The target is a DRBM domain-containing protein from Trametes cubensis.

Target sequence: MWGYLPQLNQWGGTALNWETERVGGKDHIPIFKAIPVYHGERLEVFAAQGESKKAAKENAAALMAQSGHC

Starting nanobody, numbered sequentially along the chain: QVQLQESGGGLVQAGGSLRLSCTASGRDFRVVAMGWFRQAPGKEREFVATVDWRLGITDYADSVKGRFTISRDNAKNTVYLQMNSLKPEDTAVYYCAAVVLDLGGDGRLKEYWGQGTQVTVSS

Structure prediction before any mutation:
């Protein structure tokens, strides 16, 4: 059950954006990185990786949400 | 305004240990999370470990799991990285980063970085 991304997007609205990029892996096993950008501030402490852009964002959202600020 | 000050880097033989420290100081802020990153010559900066301030939940890069331990002292706004079983591949400049609430300004999350501390692991 991976519900943090929708919750975080609702909290941040238009102030929350995402930088995503492929950072490794082979074509059949890609690795993506997602960095939350809040009011233009890149929060690399909350960055995370995943096998898709969506998975990376879901993992980063979980890190950011568990901080208790969102 | 927040400043991060790292310490504890140095030269160590393979198999050895080092303990890094990083303290956040300044006025009107609250730490939300801190972490360690590293950059070896000719490579991009990479994530090493993070810890959140509320619950102490940790996360580690796969390359350091079982060898490095991140911990925090909430009252001192300080994060530590205990690095055991060091390998030459761990040689890098290690950077501390913190996400804080800017209580003296707009109340928003801000990210600050230290200047880095060199860790060199000889074979």
């Amino acid at each position: 059950m991976w519900g943090y991304l929708p919750q975080l997007n609702q909290w941040g609205g238009t102030a929350l954006n995402w930088e995503t990029e492929r950072v490794g892996g082979k074509d059949h096993i890609p690795i993506f990185k997602a960095i939350p950008v809040y009011h233009g501030e890149r929060l690399e402490v909350f960055a995370a990786q995943g096998e898709s852009k969506k998975a990376a964002k879901e993992n980063a959202a979980a890190l950011m949400a568990q901080s208790g600020h969102c | 305004q927040v400043q991060l000050q790292e310490s504890g880097g140095g030269l160590v033989q393979a198999g050895g240990s080092l303990r890094l420290s990083c303290t956040a100081s300044g006025r009107d802020f609250r730490v939300v999370a801190m972490g360690w990153f590293r950059q070896a010559p000719g490579k991009e900066r990479e994530f090493v470990a993070t810890v959140d301030w509320r619950l102490g939940i940790t996360d580690y890069a796969d390359s350091v799991k079982g060898r490095f331990t991140i911990s925090r002292d909430n009252a001192k706004n300080t994060v530590y990285l205990q690095m055991n079983s060091l390998k030459p591949e761990d040689t890098a400049v290690y950077y501390c980063a913190a996400v804080v609430l800017d209580l003296g300004g707009d109340g928003r999350l801000k990210e600050y970085w230290g200047q880095g501390t060199q860790v060199t692991v000889s074979s």

Every structure and binding outcome here comes from a predictive model, and none has been measured.

Let's begin with alanine in place of the nanobody's Thr50 and valine in place of Ile57. These CDR2 residues lie against the target's Val45 and Gln66, respectively. The mutant is predicted to weaken binding sharply, so the starting design remains the incumbent. The model finds no reliable placement for it. Both side chains shrink, and either may leave a gap.

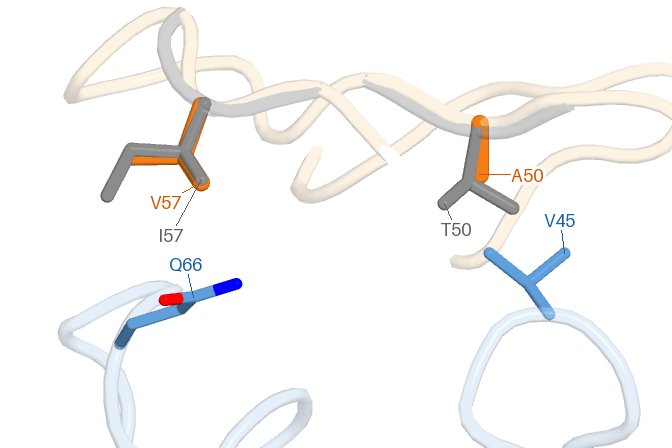
Alanine 50 and valine 57, overlaid on the incumbent's pose near target Val45 and Gln66, with old side chains gray, new ones orange and target residues blue. Throughout, dashed lines are the polar contacts of just the one model drawn; the discussion ignores those that don't recur across predictions.

Now take leucine in place of Asp52 in CDR2, and arginine in place of Leu101 in CDR3. The aspartate only grazes the target's Gln66 and Ser67, and the old leucine grazes its His69. Predicted affinity increases, and this becomes the incumbent. Leu52 settles against the target's Phe46, Leu63, Gln66 and Ser67, while Arg101 rests on His69. That partly oily patch plausibly prefers leucine to a charged group, though either change could supply the gain.

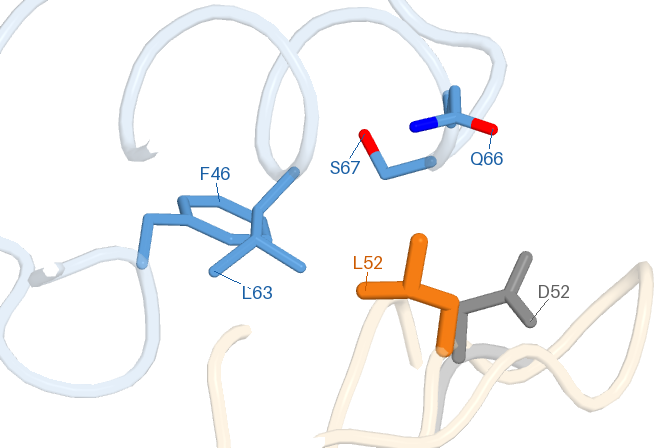
Leucine in place of Asp52, with target Phe46, Leu63, Gln66 and Ser67.

Moving along CDR3, we have methionine in place of Arg108 and valine in place of Leu109. The arginine leans on the target's His39, the leucine on its Tyr38 and Leu43. Predicted affinity decreases steeply, and the complex has no dependable model. Methionine gives up the arginine's polar tip and valine has less reach, but we can't separate the two effects.

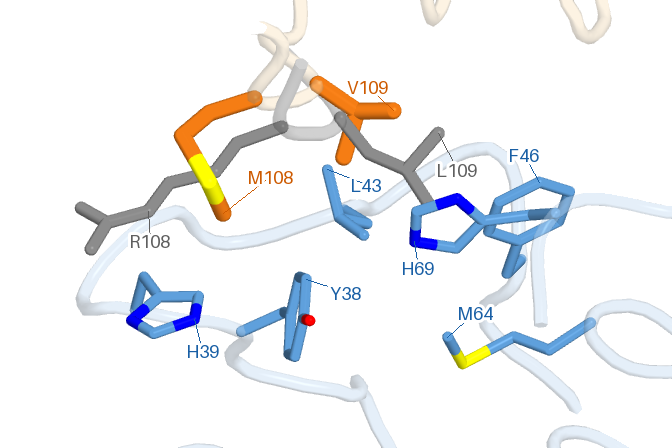
Methionine 108 and valine 109, near target Tyr38, His39 and Leu43.

Here is a single change, proline in place of Glu111 in CDR3. The glutamate touches the target's Leu43 and Glu44 and makes hydrogen bonds involving the backbone at Glu41, Glu44 and Val45, but its negative charge is close to that of Glu44. Proline is predicted to strengthen binding, and we keep it. Its ring sits against the target's Glu41 and Leu43, and the binder's Arg108 gains a hydrogen bond to the target's His39. Relief of the repulsion, perhaps with a stiffer loop, seems to outweigh both the lost hydrogen bonds and a new proximity between the binder's Arg45 and the target's Arg42.

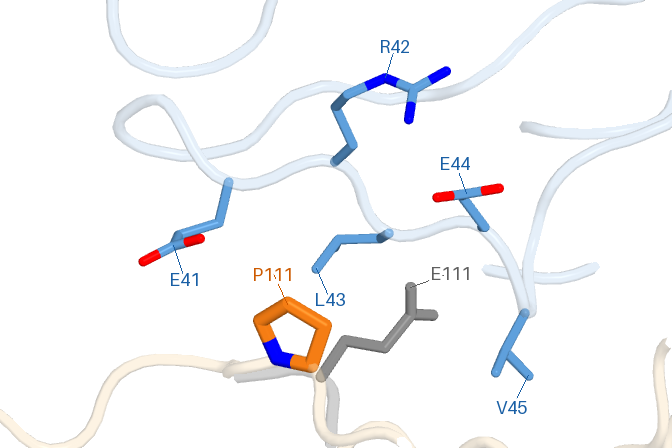
Proline in place of Glu111, alongside target residues Glu41 through Val45.

The next mutant has leucine in place of Arg54 and lysine in place of Arg108. In this incumbent, Arg54 of CDR2 just brushes the target's Ser67 and Gly68, while Arg108 both touches and hydrogen-bonds to its His39. The result is a large decrease in predicted affinity. Leu54 makes the same faint contact, and Lys108 still meets His39 but without the hydrogen bond. Keeping the positive charge at 108 may not be enough, although the loss of Arg54 could matter as much.

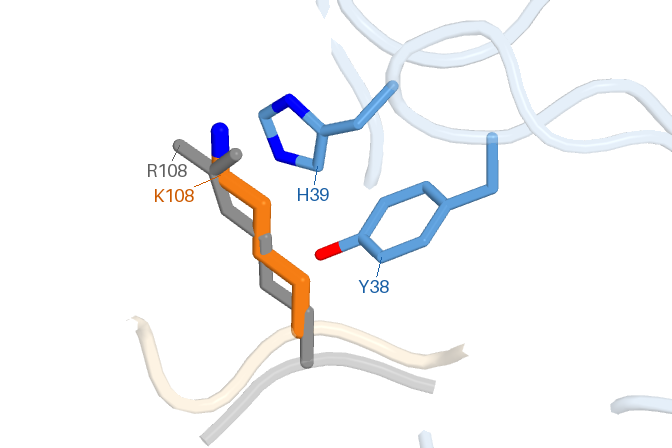
Lysine in place of Arg108, beside target Tyr38 and His39.

What about tyrosine in place of Arg108, with glycine in place of Leu109? Again, the arginine holds the target's His39 and the leucine covers its Tyr38 and Leu43. This pair is predicted to weaken binding greatly, and no trustworthy pose emerges. A rigid ring may be a poor stand-in for arginine, and glycine has no side chain to cover anything.

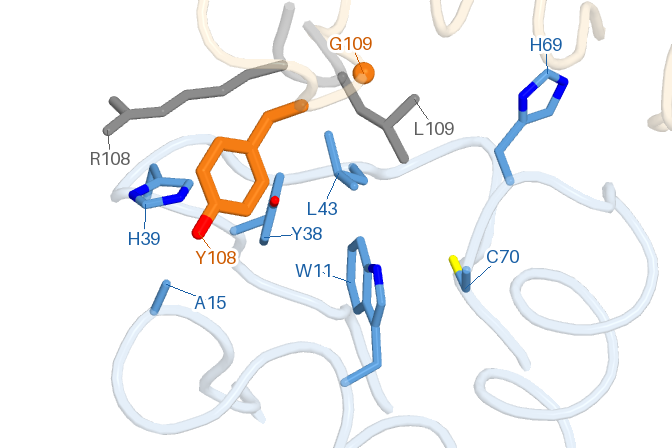
Tyrosine 108 and glycine 109, overlaid on the incumbent's pose near target Tyr38, His39 and Leu43.

Now consider glycine in place of Leu109 alone, at that same contact with the target's Tyr38 and Leu43. Predicted affinity decreases sharply, again without a settled pose. So this change is sufficient for a large loss, probably because it uncovers a hydrophobic surface and loosens the loop. It also means we can't blame the tyrosine in the previous mutant.

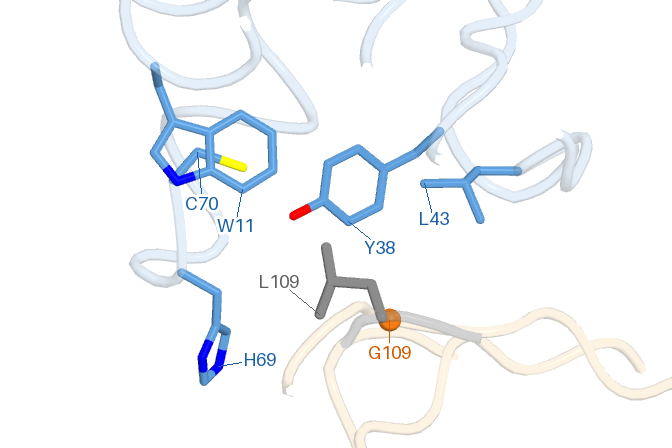
Glycine in place of Leu109, overlaid on the incumbent's pose near target Trp11, Tyr38 and Leu43.

At the base of CDR3, we have isoleucine in place of Ala98 and glutamate in place of Val99. The alanine hardly reaches the target's Val45, whereas the valine nestles among its Leu43, Val45 and Phe46. Binding is predicted to weaken severely, and the model cannot place the mutant with confidence. Burying a charge among three hydrophobic residues is a likely cost, and isoleucine may add crowding.

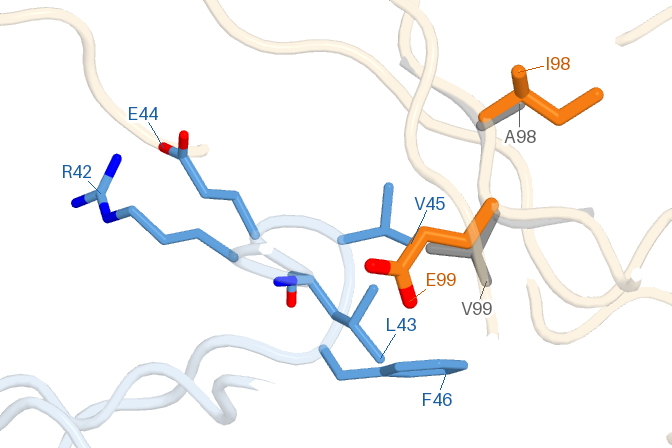
Isoleucine 98 and glutamate 99, overlaid on the incumbent's pose near target Leu43, Val45 and Phe46.

Over in CDR1, three changes come together: asparagine in place of Asp28, isoleucine in place of Val31 and histidine in place of Ala33. Of the old residues, only Ala33 steadily touches the target, at Phe46. The trio is predicted to strengthen binding and is carried forward. His33 lies against the target's Val45 and Phe46 and hydrogen-bonds to the Val45 backbone. The binder's Val32 also picks up Phe46, while its Ile57 eases away from Gln66. Since Asn28 and Ile31 make no lasting contact, histidine is the likeliest contributor, though it is never tested alone.

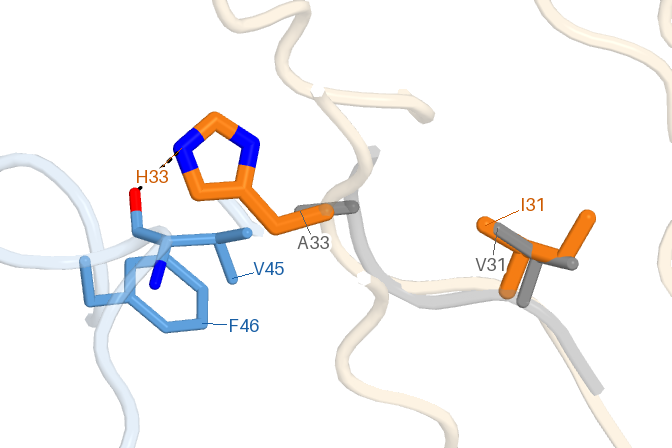
Histidine 33 and isoleucine 31, with target Val45 and Phe46.

Another triple mutant has methionine in place of Leu52, leucine in place of Ile57 and phenylalanine in place of Ala98. Leu52 sits on the target's Phe46, Gln66 and Ser67; the other two only skim Gln66 and Val45, respectively. Predicted affinity decreases by a wide margin, with no reliable pose to inspect. All three replacements are hydrophobic, so shape may be the trouble, particularly a large ring where alanine stood.

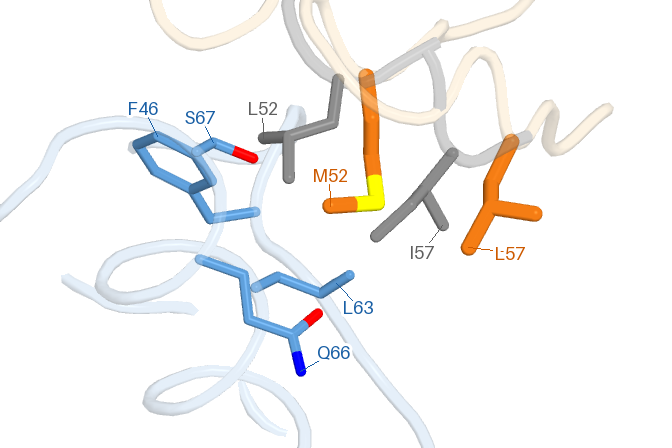
Methionine 52 and leucine 57, near target Phe46, Leu63, Gln66 and Ser67.

Staying in CDR2, take tyrosine in place of Leu52 and glutamine in place of Arg54. The leucine occupies the patch we just saw, and the arginine now lies along the target's Ser67 and Gly68, hydrogen-bonding to the backbone of Gln66 and Ser67. These changes are predicted to weaken binding heavily, and the mutant's position is uncertain. Tyrosine may be too bulky, or glutamine too short to do the arginine's job.

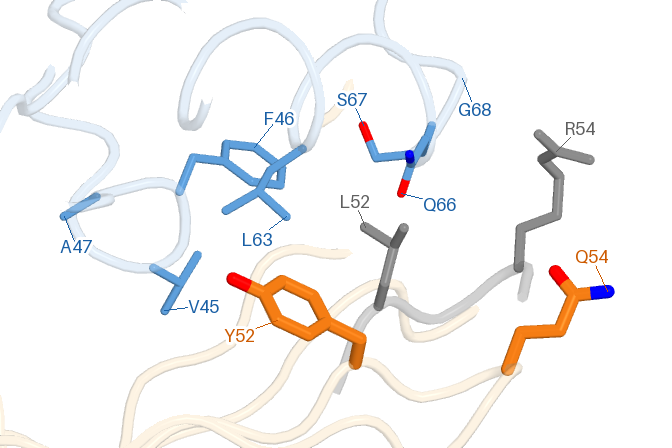
Tyrosine 52 and glutamine 54, near target Phe46, Gln66, Ser67 and Gly68.

Next come glycine in place of Leu55 in CDR2 and arginine in place of Gly107 in CDR3. The leucine makes glancing contact with the target's Gln66, and the glycine has no steady partner. Predicted affinity increases, giving us a new incumbent. Neither new residue consistently touches the target, and the binder's Arg54 even loses its two backbone hydrogen bonds. The contacts don't explain this gain; a shift in loop shape is one possibility.

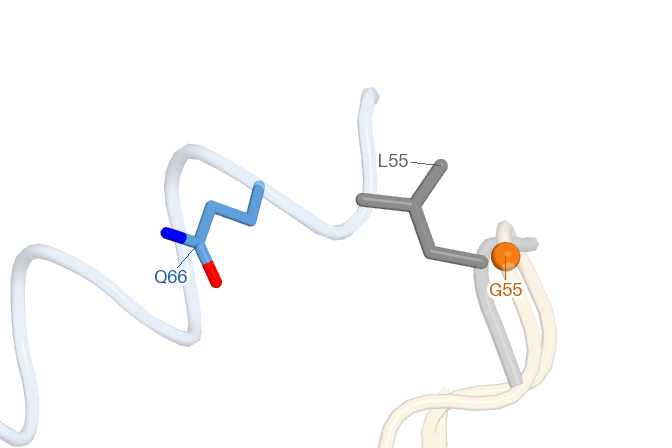
Glycine in place of Leu55, near target Gln66.

Now we have glutamine in place of Leu52 and isoleucine in place of Leu109. At this stage Leu52 meets the target's Phe46, Leu63, Gln66 and Ser67, and Leu109 meets its Trp11, Tyr38 and His69. Here the model predicts much weaker binding. Gln52 hydrogen-bonds to the Gln66 backbone but leaves Phe46 and Leu63, while Ile109 trades Trp11 for Leu43. The binder's Val32 and His33 lose contacts too, including the histidine's hydrogen bond. Apparently a new polar contact cannot repay all that disturbed packing.

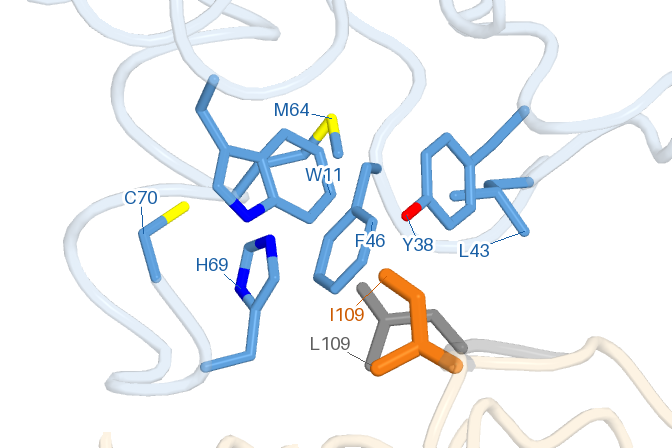
Isoleucine in place of Leu109, among target Trp11, Tyr38, Leu43 and His69.

Consider threonine in place of Val99, with leucine in place of Pro111. The valine contacts the target's Leu43, Val45 and Phe46, and the proline its Glu41 and Leu43. A steep decrease in predicted affinity follows, without a credible pose. Threonine has valine's shape but brings a hydroxyl into oily surroundings, and leucine removes proline's backbone constraint. Either could be responsible.

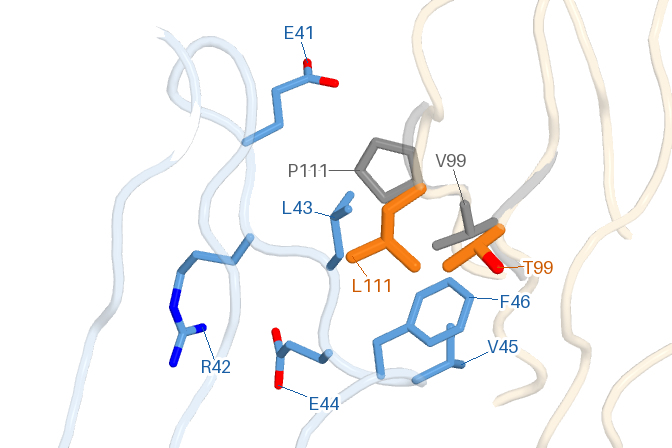
Threonine 99 and leucine 111, overlaid on the incumbent's pose near target Glu41, Leu43, Val45 and Phe46.

This mutant carries tyrosine in place of Gly35, at the end of CDR1, and glutamine in place of Ile57. The old residues lightly touch the target's Val45 and Gln66, respectively. It is predicted to weaken binding drastically, and its placement is unresolved. A light contact need not mean spare room: the glycine may be what lets Val45 approach, though the glutamine could also contribute.

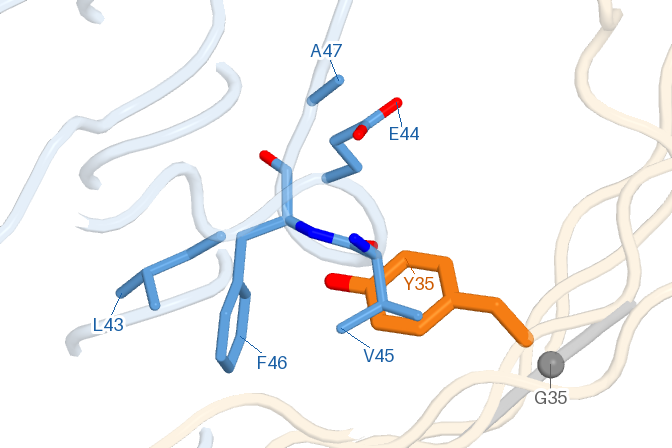
Tyrosine in place of Gly35, overlaid on the incumbent's pose near target Glu44, Val45 and Phe46.

We return to the arginines, with tyrosine in place of Arg54 and aspartate in place of Arg108. The first rests on the target's Ser67 and Gly68; the second spans its Tyr38 and His39, hydrogen-bonding to the histidine. Predicted affinity decreases greatly, and no convincing complex forms in the model. Aspartate is short and reverses the charge, so it probably can't reproduce those contacts, but both arginines are gone at once.

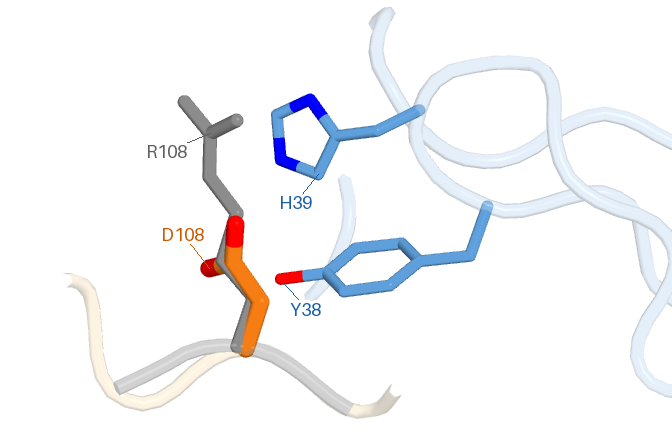
Aspartate in place of Arg108, overlaid on the incumbent's pose near target Tyr38 and His39.

Then there is alanine in place of Val32 in CDR1, with aspartate in place of Lys110 in CDR3. The valine bridges the target's Phe46 and His69, and the lysine just reaches its Glu41. Together they are predicted to weaken binding substantially, leaving the pose in doubt. Alanine would cover less surface, and aspartate might be repelled by Glu41.

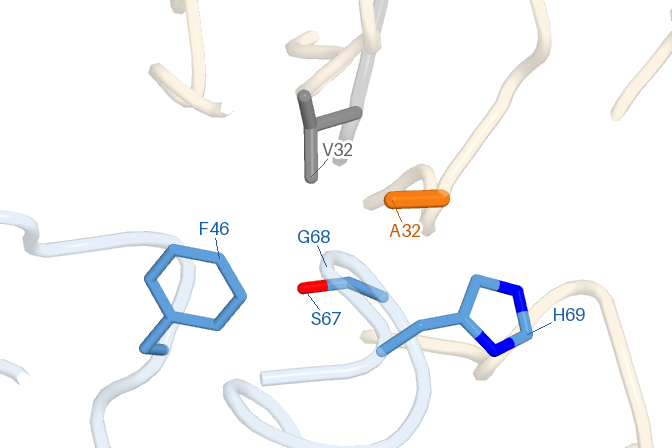
Alanine in place of Val32, near target Phe46 and His69.

Now take alanine in place of Arg54 by itself, where the arginine lies against the target's Ser67 and Gly68. Predicted affinity decreases sharply, and the incumbent stays. Alanine retains only a trace of contact with Ser67. So Arg54 matters even without its earlier hydrogen bonds, perhaps through its reach or its charge, and its removal may explain part of the losses with leucine, glutamine and tyrosine there.

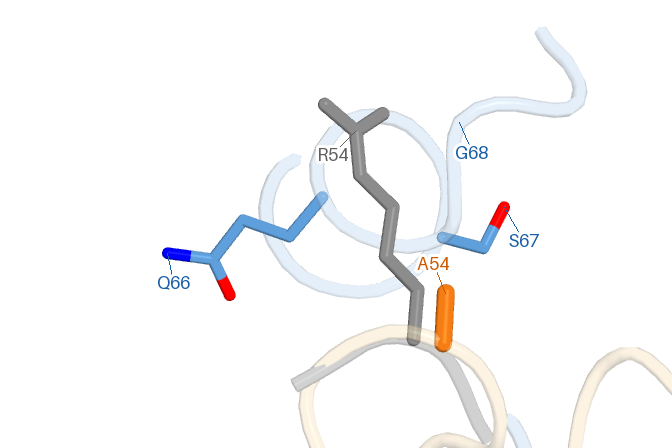
Alanine in place of Arg54, beside target Gln66, Ser67 and Gly68.

The best design, then, is that incumbent, carrying Asn28, Ile31, His33, Leu52, Gly55, Arg101, Arg107 and Pro111. Its interface is modelled confidently, and its predicted affinity is far above that of the starting nanobody.

Its sequence is: QVQLQESGGGLVQAGGSLRLSCTASGRNFRIVHMGWFRQAPGKEREFVATVLWRGGITDYADSVKGRFTISRDNAKNTVYLQMNSLKPEDTAVYYCAAVVRDLGGDRRLKPYWGQGTQVTVSS

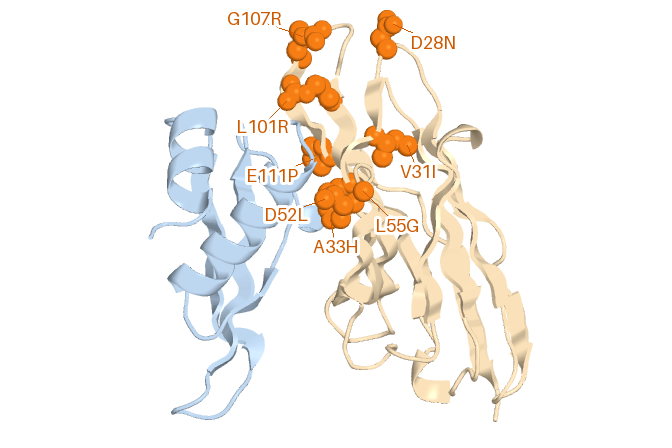
The whole final complex, with the target pale blue, the binder pale orange and side chains that differ from the start as orange spheres.

So what does this target want? The predictions favor close hydrophobic cover of its Leu43, Val45, Phe46 and Leu63, supplied by the binder's Val32, Thr50, Leu52 and Val99, with His33 adding a backbone hydrogen bond. They favor leucine at binder position 109, against the target's Trp11, Tyr38 and His69. Around that core, they favor long arginines: Arg54 along the target's Ser67 and Gly68, Arg101 hydrogen-bonded to His69, and Arg108 to His39. The target's Glu44 takes a salt bridge from framework Arg45 and packing from Phe37 and Trp113, and nearby position 111 does better with proline than glutamate.

The clearest things to avoid, shown by single changes, are stripping the side chain from binder position 54 or 109 and putting glutamate at 111. More tentatively, since those changes came in groups, the predictions disfavor polar residues at 52 and 99, bulk at 35 and 98, smaller residues at 32 and 50, and acids at 108 and 110.